# Designing a minibinder against a Deinococcus endonuclease

Target sequence: MAISLHQVQRIKEAYAAGELDPGIAQSAGVSIATAKRYRQKLGLKTNSVTALRGEEGEQLVAEAARARGLSVVMRPTNNDKSDFVIQGQRVDVKATMQLADGSWRFRLPRERRSFYGGYTYPKDYAADCELVVLVALRAFGAPDFYLLPTHDLPLDVRIRAGGPYDVIRNDWSLLDMHLLALSA

Starting binder: PEEIDEESEEPMTDEEITRFIKQSLELPPEERPDYLERLFFVALRRSKEKLTDEVIARMAKKFIYMLLLNLPDEDASKTIEKVGERLRRM

Computed backbone of the complex, before any changes:
Amino acid sequence: MAISLHQVQRIKEAYAAGELDPGIAQSAGVSIATAKRYRQKLGLKTNSVTALRGEEGEQLVAEAARARGLSVVMRPTNNDKSDFVIQGQRVDVKATMQLADGSWRFRLPRERRSFYGGYTYPKDYAADCELVVLVALRAFGAPDFYLLPTHDLPLDVRIRAGGPYDVIRNDWSLLDMHLLALSA
Amino acid sequence: PEEIDEESEEPMTDEEITRFIKQSLELPPEERPDYLERLFFVALRRSKEKLTDEVIARMAKKFIYMLLLNLPDEDASKTIEKVGERLRRM
């Protein structure tokens, strides 16, 4: 199904404004299926945080880790649990799209749905995984990765270019070494 | 904030270091980077590790994570810069 150059431009503009596929479709005058197909054809990752976390963030982390020669073992998918082990450490992945102000905001909720009954229980990153990987996605361009230890992990992490997280941007050395030995 | 014990021979624990980092917010903002720089170097000395470049880099990296997770961005940025400047002079 062909669409006009004007419709393609409208898709790009709506996407850049942060719209999800239904809003892109409305803005461009196309069906939701067409908006999704053309967004994917243009290489644009969905603005949906849930979909990004479930598919693209995890794949990007696995690809980046493997490109660095790190061992990646992927467990069967579970929406409420850490998805894989890298260098023998359990890892959780959180991905978000860059906000209009150029920052990324990662919300790390203390509760999550349990596999064993659908009941929510507190998410304890120190008990469930040793690291969290924050994936800072862009509409155009490569993602950035930030590895954080789960000890004292705050519930809300905001990252911006020029901020203090720059010193650990794309620094995978936490996976190349054991947790630091400042305490026994 | 609590005074950093420069005379002790006992290594500082992560919990102790984190406590000092959080308490630094009780200081006026302009005093926090100096206090936190001193904390790092006291922790480094009290570790009793042979201070090779590798050991210093490892301990500095761990301290950076503690700063990022426990301080507002501006305080963390200034402290990281100040520690880095002193390390480069070593």
């Amino acid at each position: 199904m062909a669409i006009s150059l004007h419709q393609v431009q409208r898709i790009k503009e709506a996407y850049a404004a942060g719209e999800l596929d239904p809003g892109i479709a409305q803005s461009a005058g196309v069906s939701i299926a067409t908006a999704k197909r053309y967004r994917q054809k243009l290489g644009l990752k969905t603005n949906s945080v849930t979909a990004l976390r479930g598919e693209e963030g995890e794949q990007l982390v696995a690809e980046a880790a493997r490109a660095r020669g790190l061992s990646v073992v992927m467990r069967p998918t579970n929406n409420d649990k850490s998805d894989f082990v890298i260098q023998g450490q359990r890892v959780d992945v959180k991905a978000t799209m860059q906000l209009a102000d150029g920052s990324w905001r990662f919300r790390l909720p203390r509760e999550r749905r349990s596999f064993y009954g659908g009941y929510t229980y507190p998410k304890d990153y120190a008990a469930d995984c040793e690291l969290v990987v924050l994936v800072a996605l862009r509409a155009f361009g490569a993602p950035d990765f930030y590895l954080l230890p789960t000890h004292d992990l705050p519930l809300d992490v905001r990252i911006r270019a020029g901020g203090p997280y720059d010193v650990i941007r794309n620094d995978w050395s936490l996976l190349d070494m054991h947790l630091l030995a400042l305490s026994a | 904030p609590e005074e950093i014990d420069e005379e002790s021979e006992e290594p500082m624990t992560d919990e102790e270091i984190t406590r000092f980092i959080k308490q630094s917010l009780e200081l006026p903002p302009e005093e926090r980077p100096d206090y936190l720089e001193r904390l790092f170097f006291v922790a480094l000395r009290r570790s009793k590790e042979k201070l090779t470049d590798e050991v210093i880099a490892r301990m500095a990296k761990k301290f950076i994570y503690m700063l990022l997770l426990n301080l507002p961005d501006e305080d963390a940025s200034k402290t990281i810069e100040k520690v880095g400047e002193r390390l480069r002079r070593m």

All structures and binding outcomes here are computed predictions, and none comes from an experiment.

## Round 1: A to M at position 76

Does A to M at position 76 make the binder less sticky? Yes, it is predicted to be far less sticky. In the binder's helix 4, A76 just grazes target P164, whereas the mutant has no reliable docked position. The longer methionine probably lacks room, and the starting design remains the current lead.

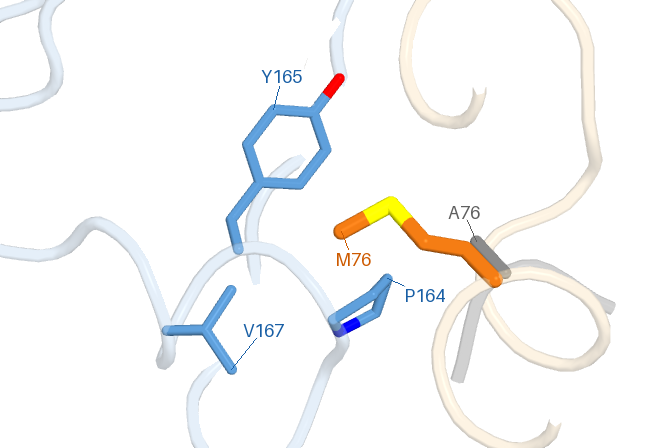
A to M at position 76, overlaid on the earlier pose, with the old side chain gray, the new one orange and target P164, Y165 and V167 blue. In every panel, a dashed line is a polar contact in that particular model; the text follows the consensus of the predictions, so the two can differ.

## Round 2: L to F at position 68

What happens to binding with L to F at position 68? Predicted binding gets much weaker. Binder L68, in helix 3, rests against P164, Y165 and I168 on a target helix. With phenylalanine, the complex cannot be modelled with confidence, suggesting that a broad, rigid ring fits this nonpolar patch poorly. L68 stays.

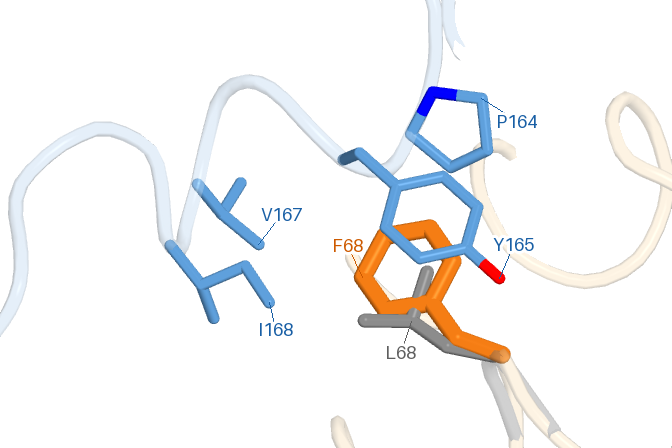
L to F at position 68, overlaid on the earlier pose beside target P164, Y165, V167 and I168.

## Round 3: N to H at position 70

Will the target be bound less tightly after N to H at position 70? No, more tightly, according to the prediction. N70, in the binder's helix 3, makes no lasting contact, while histidine settles against D152 in a target loop. Its polar ring plausibly suits an acidic neighbour. This variant becomes the current lead.

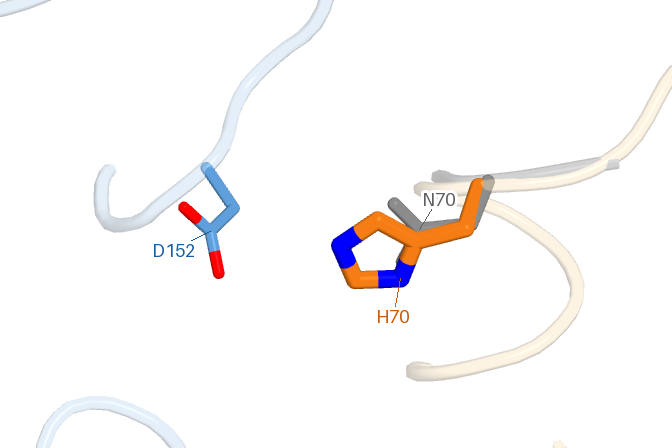
N to H at position 70, with target D152.

## Round 4: E to Q at position 16

Does E to Q at position 16 raise binding? It doesn't; it lowers predicted binding. The mutation removes a negative charge from the binder's helix 1, but neither residue touches the target consistently, so the contacts offer no explanation. E16 is kept.

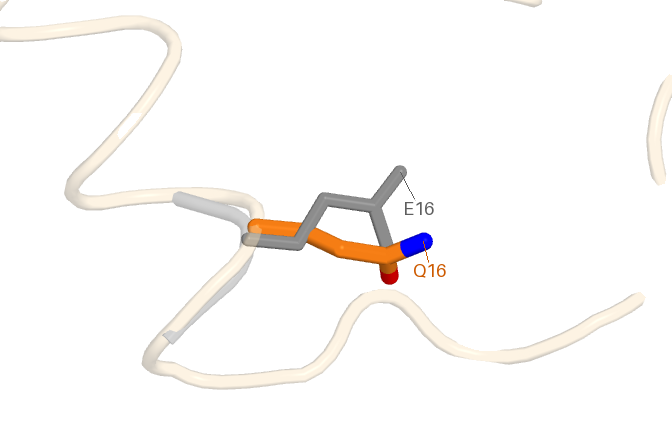
E to Q at position 16, with no target residue near enough to draw.

## Round 5: L to A at position 68

How is binding affected by L to A at position 68? Very negatively in the prediction, which yields no dependable pose. Alanine is probably too short to cover target P164, Y165 and I168 as leucine does. Since phenylalanine also fares badly, this spot appears to need leucine's size and shape, and the current lead keeps it.

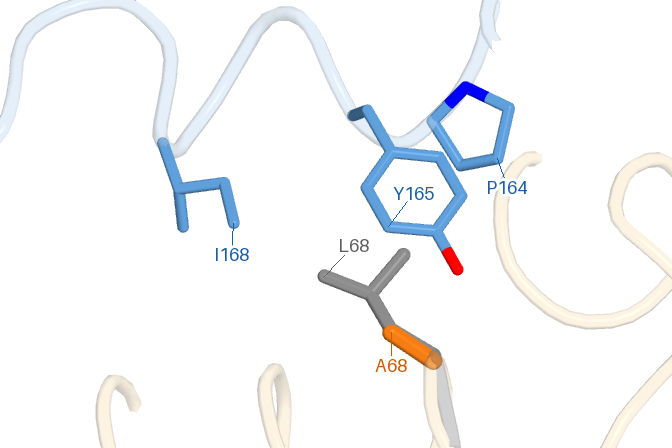
L to A at position 68, overlaid on the earlier pose beside target P164, Y165 and I168.

## Round 6: A to F at position 76

With A to F at position 76, does the binder become less sticky? Yes, much less, as modelled. In the current lead A76 sits against target P164, but the mutant's placement is uncertain. Both a flexible methionine and a rigid ring do poorly here, which points to a tight space. Alanine stays.

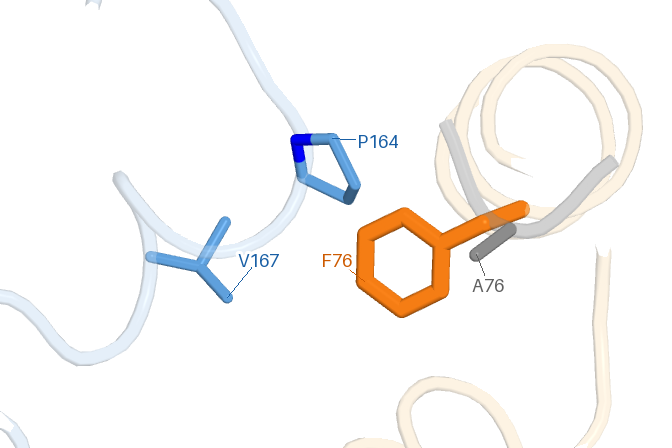
A to F at position 76, with target P164 and V167.

## Round 7: H to Y at position 70

What happens if we go with H to Y at position 70? Computed binding drops sharply. Histidine leans on target D152, while tyrosine leaves the binder without a convincing pose. A ring alone is apparently not enough: tyrosine may be too long, and it cannot take on a positive charge as histidine can. H70 is retained.

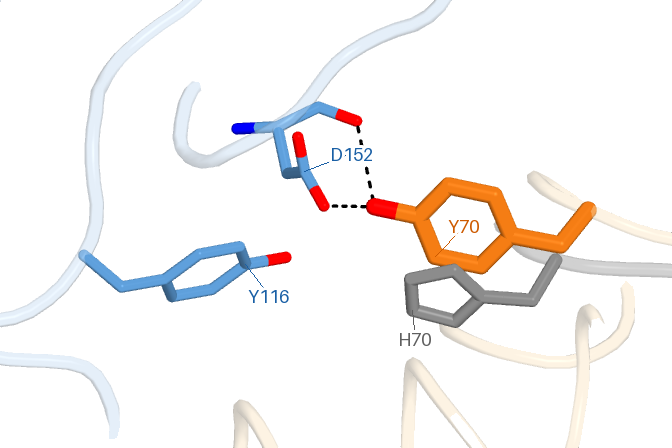
H to Y at position 70, with target Y116 and D152.

## Round 8: I to V at position 80

Will the target be held less tightly after I to V at position 80? Yes, far less tightly, the prediction says. I80, in the binder's helix 4, makes a nonpolar contact with target V167, and the valine variant does not dock reliably. Valine is only a carbon smaller, so that extra reach seems to matter. I80 stays.

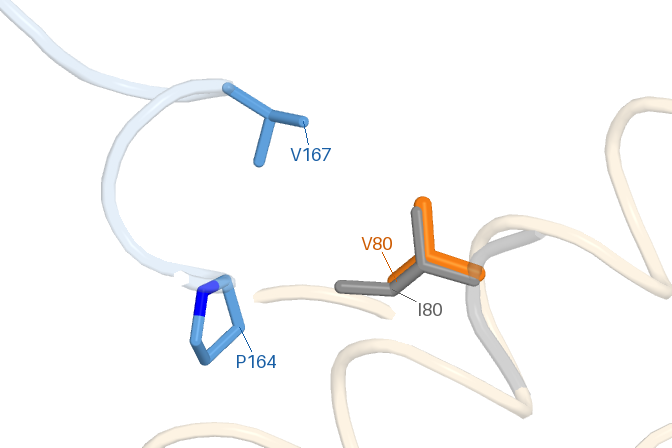
I to V at position 80, overlaid on the earlier pose beside target P164 and V167.

## Round 9: K to R at position 61

Does K to R at position 61 strengthen binding? No, it greatly lowers predicted binding. From helix 3, binder K61 forms a salt bridge with target D171, hydrogen-bonds to S173 and lies against L180. Arginine keeps the charge yet gives no trustworthy pose, perhaps because its wide, flat tip fits badly among these partners. Lysine remains.

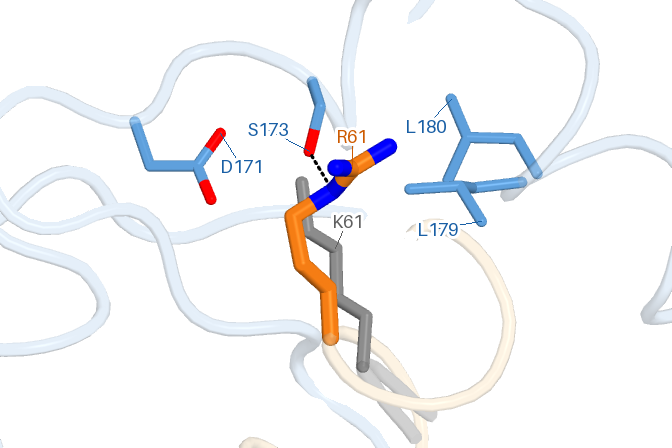
K to R at position 61, with target D171, S173, L179 and L180.

## Round 10: Y to W at position 65

How does Y to W at position 65 affect binding? It is predicted to suffer badly. Binder Y65, in helix 3, nestles among L148 and P149 on a target strand and the helical residues I168 and L174. With tryptophan, no clear binding arrangement emerges, so a double ring may overfill this hydrophobic site. Y65 is kept.

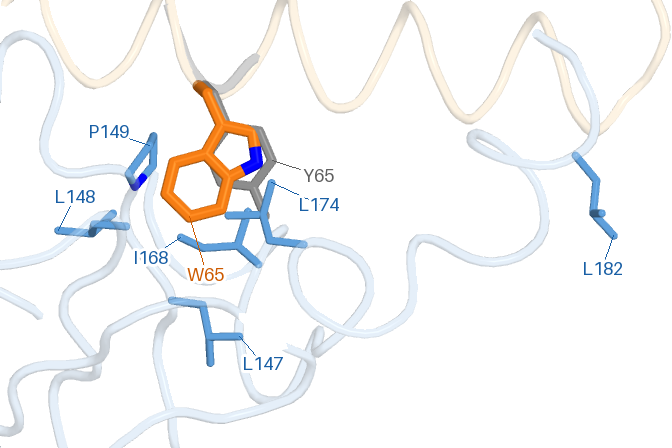
Y to W at position 65, with target L147, L148, P149, I168, L174 and L182.

## Round 11: L to A at position 36

Does L to A at position 36 leave the binder less sticky? No, it is expected to become stickier. Neither residue at this position in the binder's helix 2 makes steady contact with the target. The contacts do not explain the gain, though a smaller side chain could alter how the binder's own helices fit together. A36 joins H70 in the current lead.

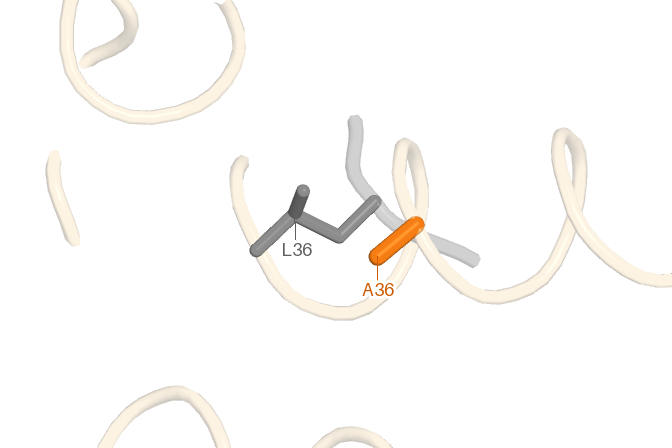
L to A at position 36, with no target residue within drawing range.

## Round 12: E to Q at position 15

What does E to Q at position 15 do to binding? Nothing really; the prediction is roughly unchanged. E15, in the binder's helix 1, has no regular target partner. The neutral glutamine touches target A184, and binder Y65 picks up target L182, but added contacts need not bring an advantage. The mutation is not carried forward.

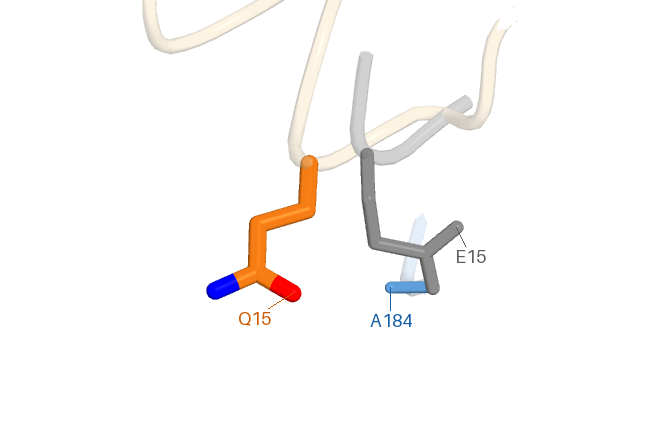
E to Q at position 15, with target A184.

## Round 13: K to I at position 62

Will the target be bound less tightly after K to I at position 62? Yes, less tightly in the model. K62, in the binder's helix 3, lies against target L182, whereas isoleucine only brushes M177 and the binder shifts position. The shorter, branched side chain may be a poor substitute for lysine's flexible one. K62 stays.

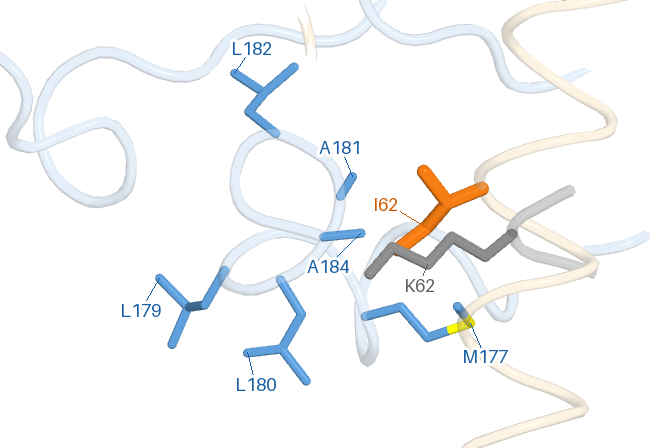
K to I at position 62, with target M177, L179, L180, A181, L182 and A184.

## Round 14: M to K at position 66

Does M to K at position 66 raise binding? It is predicted to. M66, in the binder's helix 3, touches target L182, while lysine has no persistent target contact. Meanwhile binder L69 regains a contact with target P154 seen in the starting design. The helix may seat better this way, although that is an inference. K66 enters the current lead.

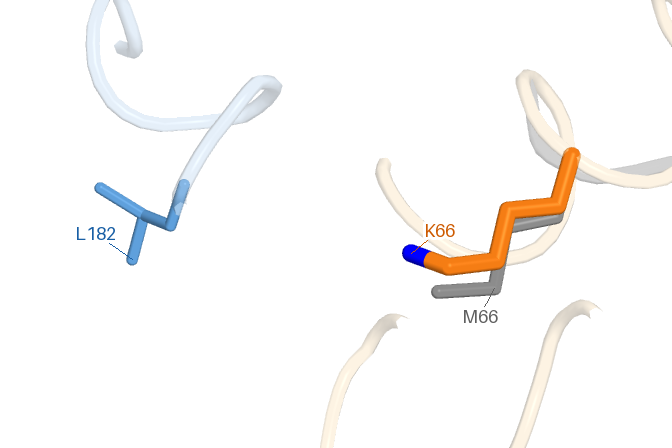
M to K at position 66, with target L182.

## Round 15: Y to R at position 65

How is binding affected by Y to R at position 65? Predicted binding falls steeply, and no credible pose remains. Arginine would bring a charge where tyrosine meets the nonpolar target residues L148, P149, I168 and L174. Together with tryptophan's result, this suggests a need for an uncharged side chain of about tyrosine's size. The current lead is unchanged.

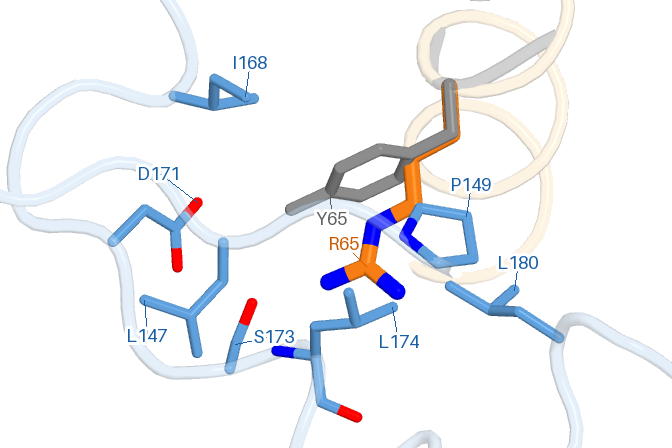
Y to R at position 65, overlaid on the earlier pose beside target L147, P149, I168, D171, S173, L174 and L180.

## The final design

The best design combines N to H at position 70, L to A at position 36 and M to K at position 66. It is predicted to bind far better than the starting binder, with a confidently modelled interface.

Final binder: PEEIDEESEEPMTDEEITRFIKQSLELPPEERPDYAERLFFVALRRSKEKLTDEVIARMAKKFIYKLLLHLPDEDASKTIEKVGERLRRM

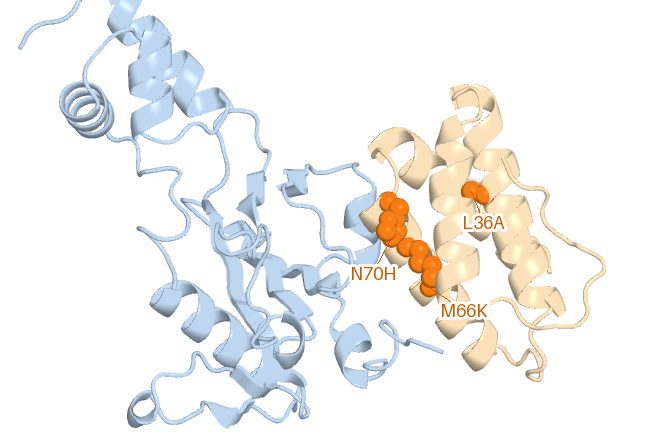
The final complex, with the target pale blue, the binder pale orange and side chains that differ from the start as orange spheres.

## What this target wants from a binder

The predictions favor a closely fitted, mostly nonpolar face built from binder helices 3 and 4. On helix 3, that means tyrosine at 65 against target L148, P149, I168 and L174, and leucine at 68 against P164, Y165 and I168. On helix 4, it means a small alanine at 76 by target P164 and isoleucine at 80 reaching V167. Binder L69 also meets target P149 and P154, and binder D73 meets P164, though neither is varied here.

Beside acidic target residues, the predictions favor lysine at 61 for D171 and histidine at 70 for D152. They also prefer A36, E16, K62 and K66 in the binder, although none has a steady target contact in the final model.

They argue against extra bulk at 65, 68 or 76, shorter side chains at 68 or 80, tyrosine at 70 and arginine at 61 or 65. Even a conservative mutation on this face can cost much of the predicted binding.